Interface mutations in a minibinder against a dihydrodipicolinate synthetase family protein

The target is a dihydrodipicolinate synthetase family protein from the Klebsiella/Raoultella group.

Target sequence, possibly a single domain: MFTGLCAFPLTPLHQQHLDEKAFIRILSRLTDTGVDSLGILGSTGSYAYLSREQRKRVVQVAKAHVGSIPMMVGVGAIATSEVLRLVEDAQQAGADALLLPMMSYQPLSAEEIFAFYEEVCRHVSVPVCLYDNPRTTHVTLADELQGRIAALPAIGLD

Starting binder sequence: VSEVERISENVLLEASVKENFLWISLSEDEDEEEDPEITALTFGIQRRDKSDLGRILRILRRILRKMFPDVFERVVERVKEVVVEFFDQ

Structure prediction before any mutation:
């Protein structure tokens, strides 16, 4: 379960490529602290600048170096089709949970947004932690829609 | 509630509370010639039980010492205050 303290480190990049040695050093420092879980590719992790293949590599490297600490992986993207691909990749690489921003996906209607989150839930075998930060999303979804999304089966908060 | 606070010349703290979650982002501004390897870290803290406060603070202090050693003394008490306030809500 993902309770208590989760740490979300920076994903170090050199000229838009993962600096694997730096990333491994960061992970090693964190794994010795007693954190309850680690978050990979969150907003601090600069995922917006990485390709699908680069994000997959980041998750693979992290999984190899976090030991038994549960690993949550960010799968946010601007396009809904990309989110679904990232969900598949993160689970195949060994994510213990997924971090998904609660966003408006223009030009989608409220029903289309709900259908998208419903589709995500059909593709996951691990909990999904929803993240809602207006500074990052720039749009606040209606409370009724947020409530419907949060009630979906795979949406796992402890 | 979301707040951004400059703790010192080169250190920013951002905190955001939603329901039972506190998000804290800590970043250290460095000269462009320095290695940015460890310049930002975000903590997600879920409030379930006030009895967890002590444990969370101990882990958090350990993280801050390892990840932000040069500014540890300047940030540790402010970060502690933010977490304590969150658990008092």
């Amino acid at each position: 379960m993902f309770t208590g303290l989760c740490a979300f480190p920076l994903t170090p990049l050199h000229q838009q490529h993962l600096d694997e040695k730096a990333f491994i050093r960061i992970l090693s420092r964190l794994t010795d602290t007693g954190v309850d879980s680690l978050g990979i590719l969150g907003s601090t992790g600069s995922y917006a600048y990485l390709s699908r293949e680069q994000r997959k590599r980041v998750v693979q490297v992290a999984k190899a170096h976090v030991g038994s600490i549960p690993m949550m992986v960010g799968v946010g993207a601007i396009a809904t089709s990309e989110v679904l691909r990232l969900v598949e990749d993160a689970q195949q690489a060994g994510a213990d949970a997924l971090l998904l921003p609660m966003m408006s996906y223009q030009p989608l209607s409220a029903e289309e947004i709900f259908a998208f989150y419903e589709e995500v839930c059909r593709h996951v075998s691990v909990p999904v932690c929803l993240y809602d930060n207006p500074r990052t999303t720039h749009v606040t979804l209606a409370d009724e829609l947020q409530g419907r999304i949060a009630a979906l089966p795979a949406i796992g908060l402890d | 509630v979301s707040e951004v606070e400059r703790i010192s010349e080169n250190v920013l703290l951002e905190a955001s509370v939603k329901e039972n979650f506190l998000w804290i982002s800590l970043s250290e501004d460095e000269d462009e010639e320095e290695d940015p390897e460890i310049t930002a870290l975000t903590f997600g803290i879920q409030r379930r039980d006030k009895s967890d406060l002590g444990r969370i603070l101990r882990i958090l202090r350990r993280i801050l010492r390892k990840m932000f050693p040069d500014v540890f003394e300047r940030v540790v008490e402010r970060v502690k205050e933010v977490v304590v306030e969150f658990f008092d809500q």

All structures and binding changes come from a computational model that assesses predicted interfaces, and none is measured.

The first candidate combines E37→R, L41→A and R62→F, and is predicted to be severely damaging. Reversing the charge at binder loop position 37 removes a salt bridge to target R25, while alanine at strand position 41 gives up leucine's packing against target P9 and L30. On the binder's first helix, F62 still meets target T33 but cannot donate arginine's hydrogen bond to its backbone. Binder K66 and M67 also lose contacts. No single mutation can be blamed, and the starting design remains the parent sequence.

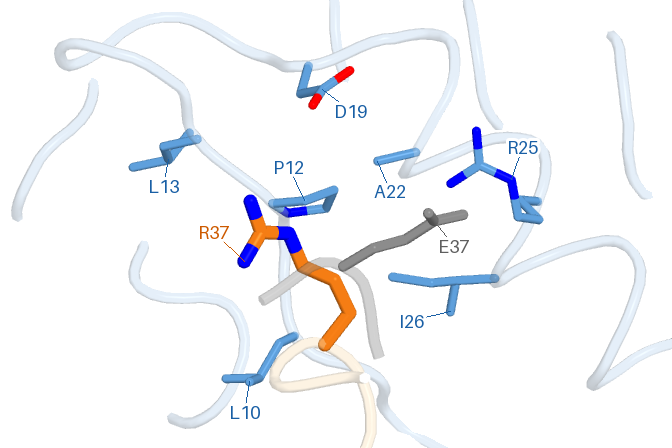
E37→R near target L10, A22, R25 and I26, with the old side chain gray, the new one orange and target residues blue. Here and below, any dashes link polar atoms that lie close in one sampled model; some don't hold up in repeat predictions, and the text doesn't count them.

Together, K18→R, D35→L and R48→S are predicted to be tolerated, leaving binding about the same. Binder strand position 18 still touches target D132, though without its salt bridge. In the binder's loops, L35 loses a marginal contact with target R25, and S48 loses the packing and hydrogen bond to target D158. These polar interactions appear dispensable, but the mutations bring no gain and are not kept.

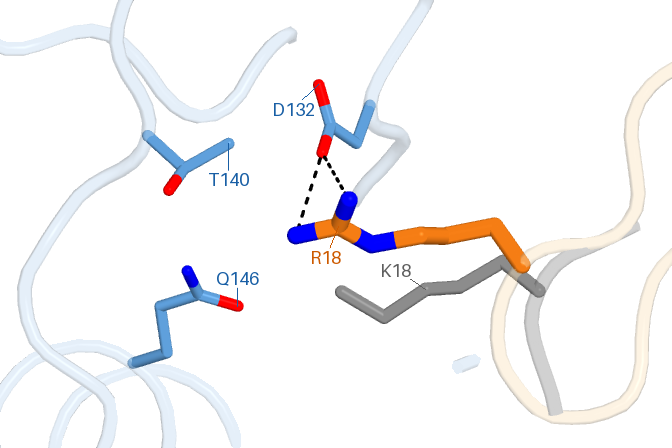
K18→R beside target D132, T140 and Q146.

Shortening a side chain on the first helix with I59→V is predicted to be neutral. Valine retains the contacts with target L5, G34 and V35 and also meets T33, suggesting that a smaller branched hydrophobe serves this patch adequately. A backbone hydrogen bond appears between binder A40 and target L10, as does a salt bridge between binder K66 and target D32, without evident benefit. The parent sequence is unchanged.

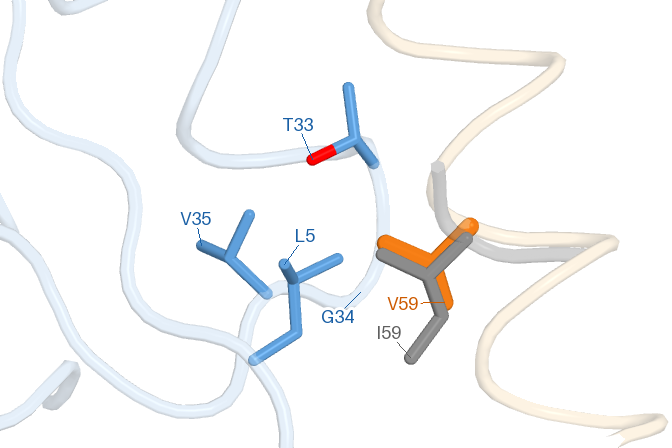
I59→V among target L5, T33, G34 and V35.

The next candidate combines E19→R, L60→Q and M67→F, and is predicted to be advantageous. On the first helix, F67 keeps methionine's contacts with target R29 and L30 and extends to I26, while Q60 rests against target L5, which leucine only grazed. Binder loop residue R19 comes just within reach of target A150 and D158. Binder A40, Q46 and D49 gain hydrogen bonds to the backbone of target L10, F2 and G4, respectively, although Q46 gives up its own bond to G4. Broader aromatic coverage of the target helix and a better charge match near D158 are plausible contributions, but neither is isolated. All three mutations enter the parent sequence.

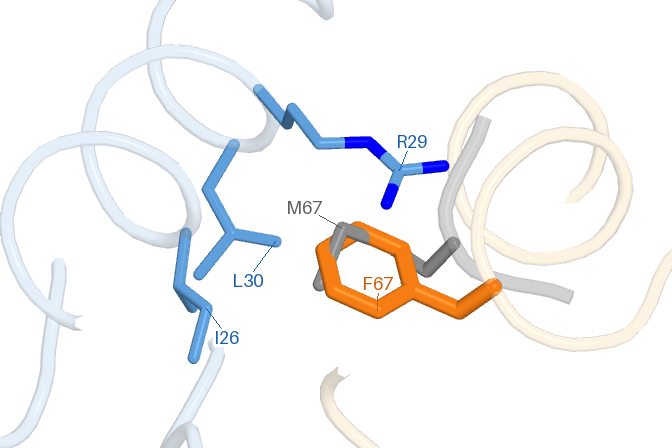
M67→F against target I26, R29 and L30.

On this background, L41→I is predicted to be tolerated. Leucine at this strand position now makes only glancing contact with target A7, F8, P9, L30 and T44, and isoleucine does the same. Exchanging hydrophobes of equal size seems to matter little in so loose a fit, and leucine stays.

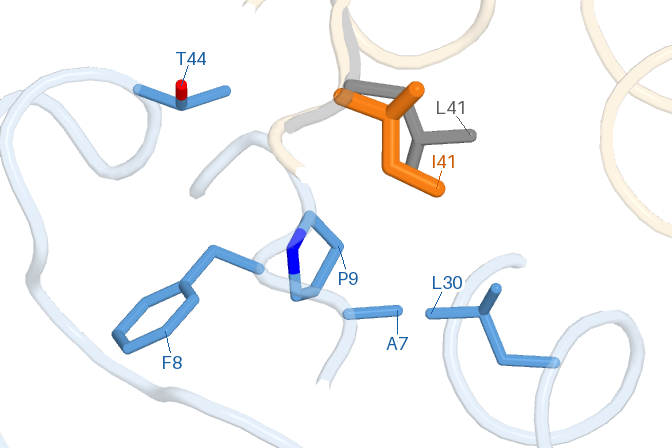
L41→I near target A7, F8, P9, L30 and T44.

No appreciable change is predicted for D52→Q. Aspartate in this binder loop has no persistent partner on the target, and glutamine merely brushes target T3 and G4. Nearby, binder D49 shifts its packing from target G4 to T3, which looks like an even exchange. The mutation is set aside.

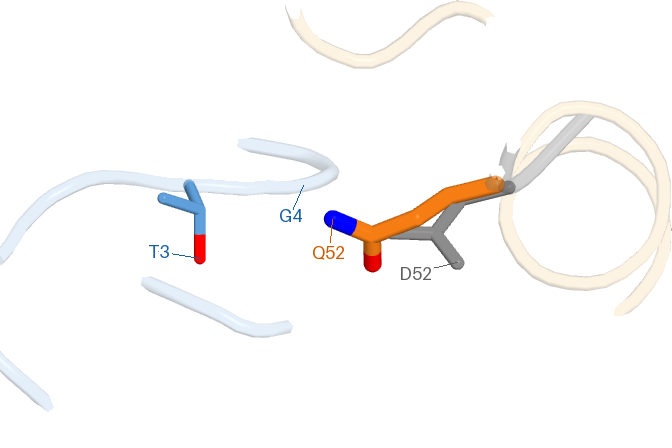
D52→Q beside target T3 and G4.

The single mutation G44→M is predicted to be advantageous. Position 44 lies in the binder's fourth strand, which pairs with a target strand, and its backbone hydrogen bond to target C6 survives the change. Where glycine offered no side chain, methionine lies against target C6 and F8. The gain belongs to this mutation alone, and probably arises because a flexible hydrophobic group covers nonpolar surface without disturbing the strand pairing. M44 joins the parent sequence.

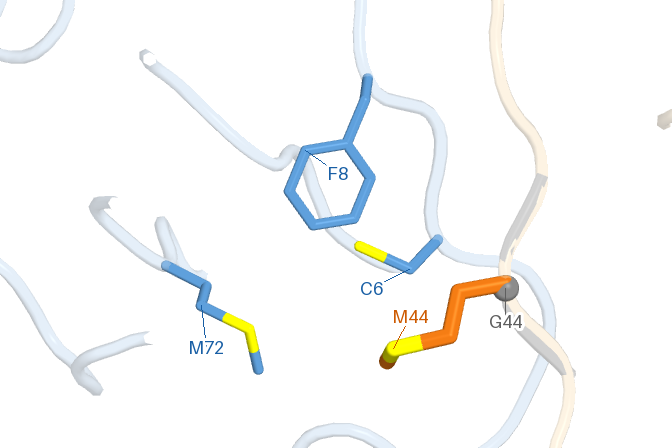
G44→M with target C6, F8 and M72.

K18→P, in the binder's second strand, is predicted to be tolerated. Lysine in the parent sequence leans against target D132, whereas proline scarcely reaches it, and binder D49 adds a contact with target T3. Proline lacks a backbone amide hydrogen and often disrupts strands, so the contacts do not fully explain this tolerance. Lysine is retained.

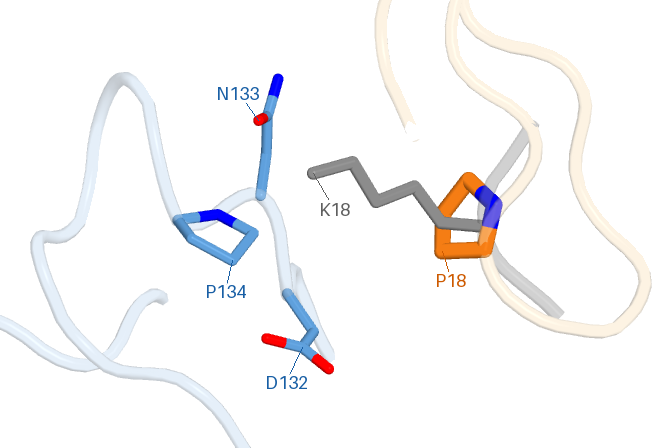
K18→P near target D132, N133 and P134.

Applied with M44 in place, L41→I is again predicted to be neutral. Isoleucine now settles against target L30, where leucine has only light contacts with that residue and its surroundings. The firmer local fit brings no overall advantage, and the parent sequence keeps L41.

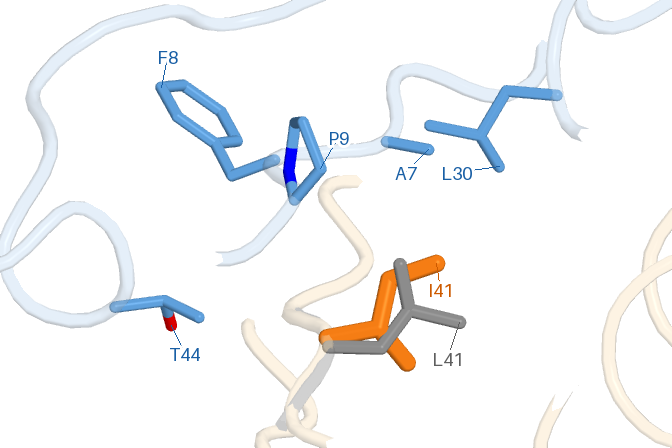
L41→I with target L30 and nearby A7, F8, P9 and T44.

A candidate carrying K18→P, D52→Q and V76→L is predicted to be tolerated. As before, binder P18 loosens the contact with target D132, and binder Q52 only skims target T3 and G4. Position 76, on the binder's second helix, makes no lasting target contact as either valine or leucine. All three changes seem peripheral to the interface, and none is carried forward.

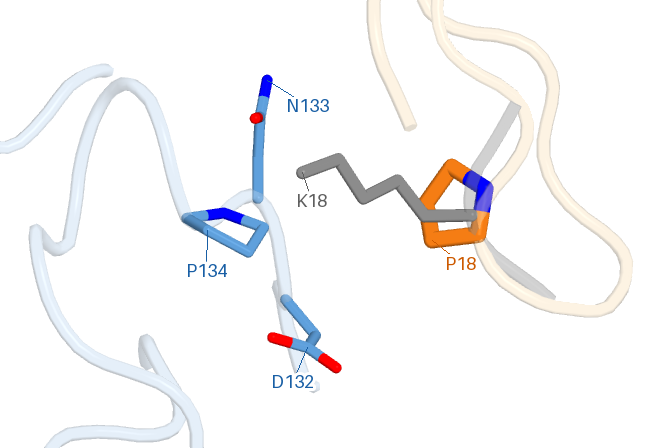
K18→P alongside target D132, N133 and P134.

Taken alone on the current parent sequence, D52→Q leaves predicted binding essentially unchanged. Glutamine again makes faint contact with target T3 and G4, and binder D49 again moves from G4 to T3. Binder A40 also loses its packing against target L10 at no apparent cost. Aspartate stays.

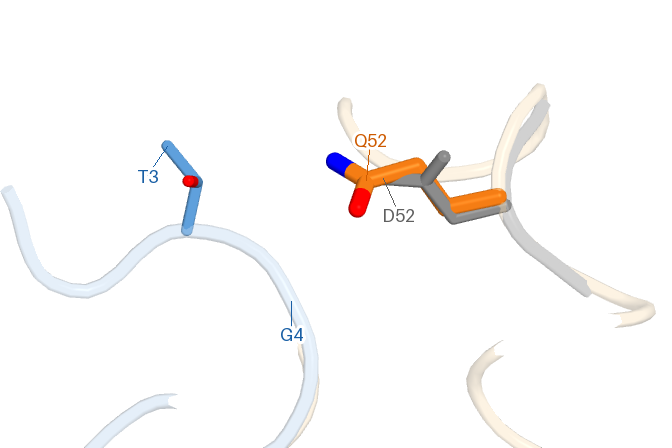
D52→Q next to target T3 and G4.

The mutation I59→T is predicted to be tolerated. Threonine preserves the binder helix's contacts with target L5 and V35 but gives up those with T33 and G34, while binder E37 regains its salt bridge to target R25. Like valine, threonine is β-branched and offers a methyl group, which may satisfy this patch despite the added hydroxyl. The parent sequence retains isoleucine.

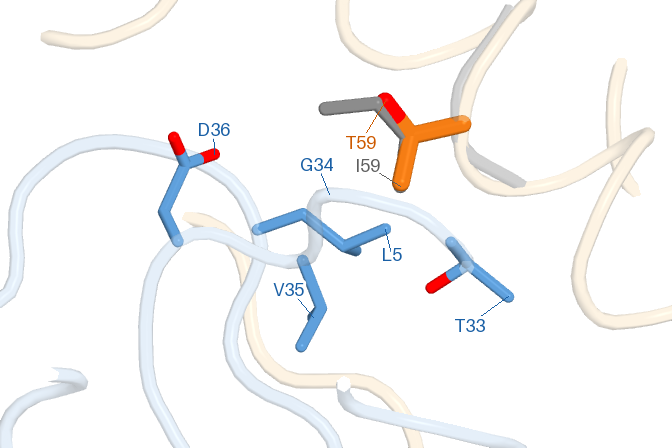
I59→T among target L5, T33, G34, V35 and D36.

Together, F43→I, M44→Y and I59→W are predicted to be strongly damaging. In the binder's pairing strand, I43 keeps target L5 but loses A7, while Y44 maintains methionine's interactions and adds target C129. On the helix, W59 trades target T33 and V35 for D36 and a hydrogen bond to the backbone of G34. Elsewhere, binder K18 and F21 lose target D132 and C129, respectively, and the backbone bond from binder A40 to target L10 disappears. The bulky new rings may shift the binder and fray the strand pairing, though their effects cannot be separated from the loss of F43. The candidate is discarded.

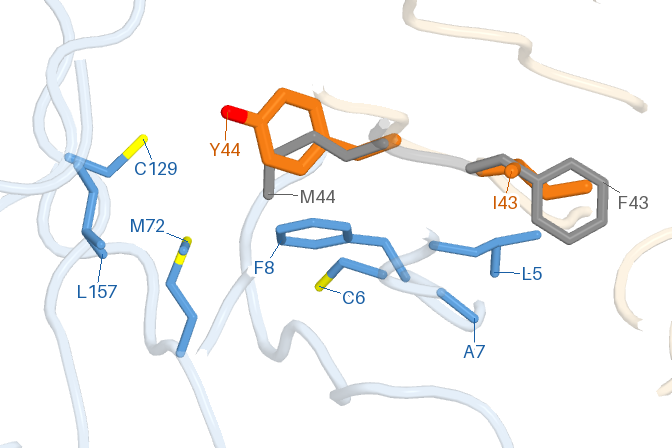
M44→Y and F43→I with target L5, C6, A7, F8 and C129.

The combination of L41→M, R48→G and Q60→I is predicted to be neutral. Binder M41 fits more closely against target P9 and L30, glycine at 48 sheds only weak contacts, and I60 meets target L5 much as glutamine does. Binder M44 reaches target M72 and binder K66 bonds to the backbone of target R29, but the hydrogen bonds from binder Q46 and D49 to target F2 and G4 are lost. Gains and losses may cancel, and the parent sequence stands.

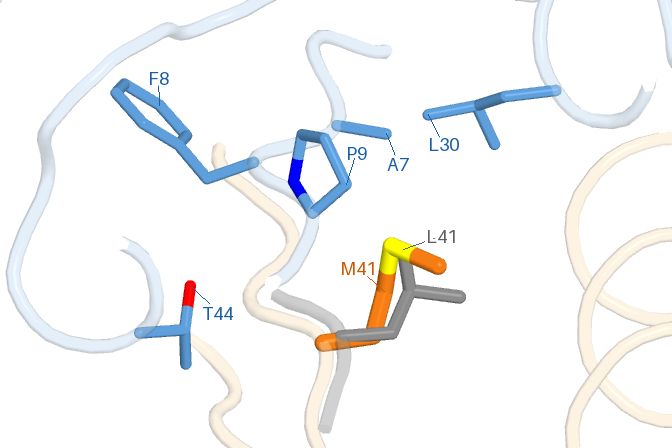
L41→M near target A7, F8, P9, L30 and T44.

In the binder's first strand, V4→Y is predicted to be tolerated. Tyrosine lies against target R135, which valine hardly reaches. Aromatic rings often associate well with arginine, but this added contact yields no clear benefit, and the mutation is not adopted.

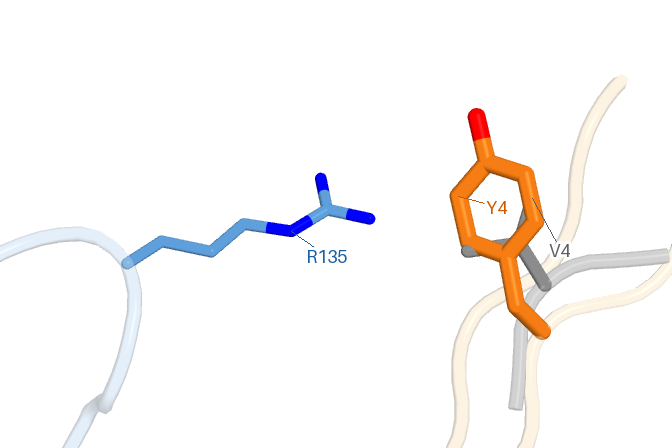
V4→Y beside target R135.

Little change is predicted for F21→I, in the binder's third strand. The smaller side chain largely withdraws from target C129. Meanwhile, binder M44 gains contact with target M72 and L157, and binder E14 forms a hydrogen bond to target N133, which may compensate. Phenylalanine remains in the parent sequence.

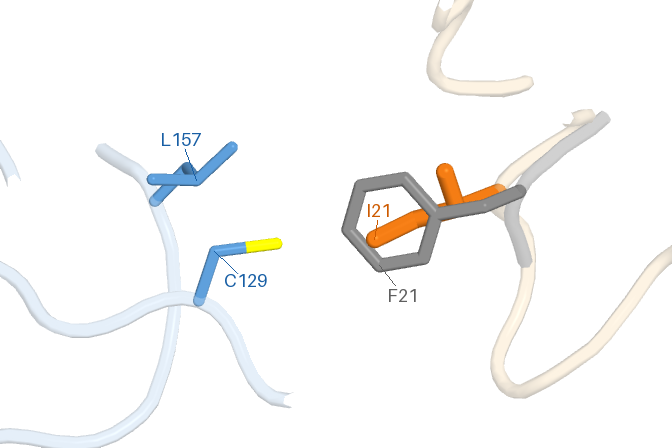
F21→I near target C129 and L157.

A candidate carrying L41→Q, R48→Q and I63→A is predicted to be severely damaging. It cannot be placed reliably on the target, so any explanation rests on the parent sequence. There, binder I63 sits against target L30, T33 and V35, and binder L41 borders the same patch. Truncating one while making the other polar could undermine this hydrophobic region. Position 48 is a less likely cause, since tolerated candidates carried serine or glycine there. None of these mutations is kept.

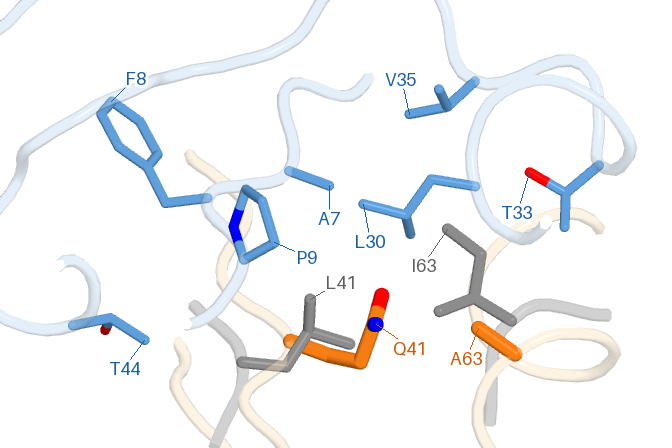
L41→Q and I63→A, laid onto the pose of the parent sequence, near target P9, L30, T33 and V35.

The best design overall carries E19→R, G44→M, L60→Q and M67→F. It is predicted to bind far better than the starting design, and its interface is modelled with confidence.

Final binder sequence: VSEVERISENVLLEASVKRNFLWISLSEDEDEEEDPEITALTFMIQRRDKSDLGRILRIQRRILRKFFPDVFERVVERVKEVVVEFFDQ

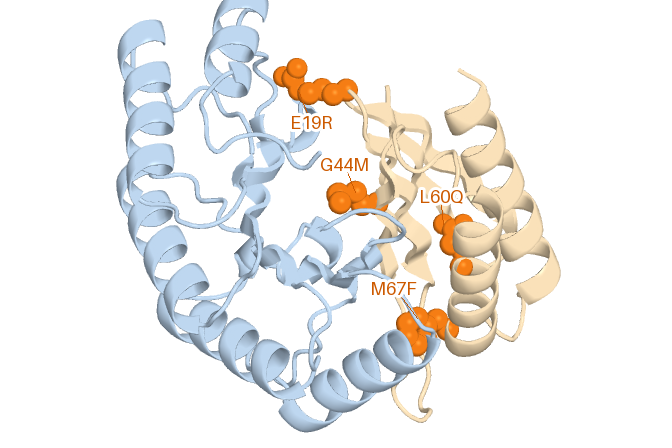
The final complex, with the target pale blue, the binder pale orange and side chains that differ from the start as orange spheres.

The predictions favor a binder that pairs a strand with target residues C6 to L10, through backbone hydrogen bonds from binder positions 40, 42 and 44, and surrounds that pairing with nonpolar side chains. Methionine at 44, covering target C6 and F8, has the most direct support. Binder F43 and I45 cover target L5, and binder W23 meets target F8, L99 and Y131. Position 41 accepts a medium-sized hydrophobe, whether leucine, isoleucine or methionine.

Along the binder's first helix, the favored pattern is I56 and a compact β-branched residue at 59 over target L5, with isoleucine at 63 and phenylalanine at 67 around target L30. The evidence for F67 is shared with binder R19 and Q60. Salt bridges from binder E14 and R55 to target R135 and D36 persist, although their value is untested, while binder positions 4, 18, 21, 48 and 52 appear permissive. The predictions disfavor combinations that crowd positions 44 and 59 with large rings while shrinking 43, and those that make 41 tiny or polar while also removing the packing at 63 or the polar bonds at 37 and 62.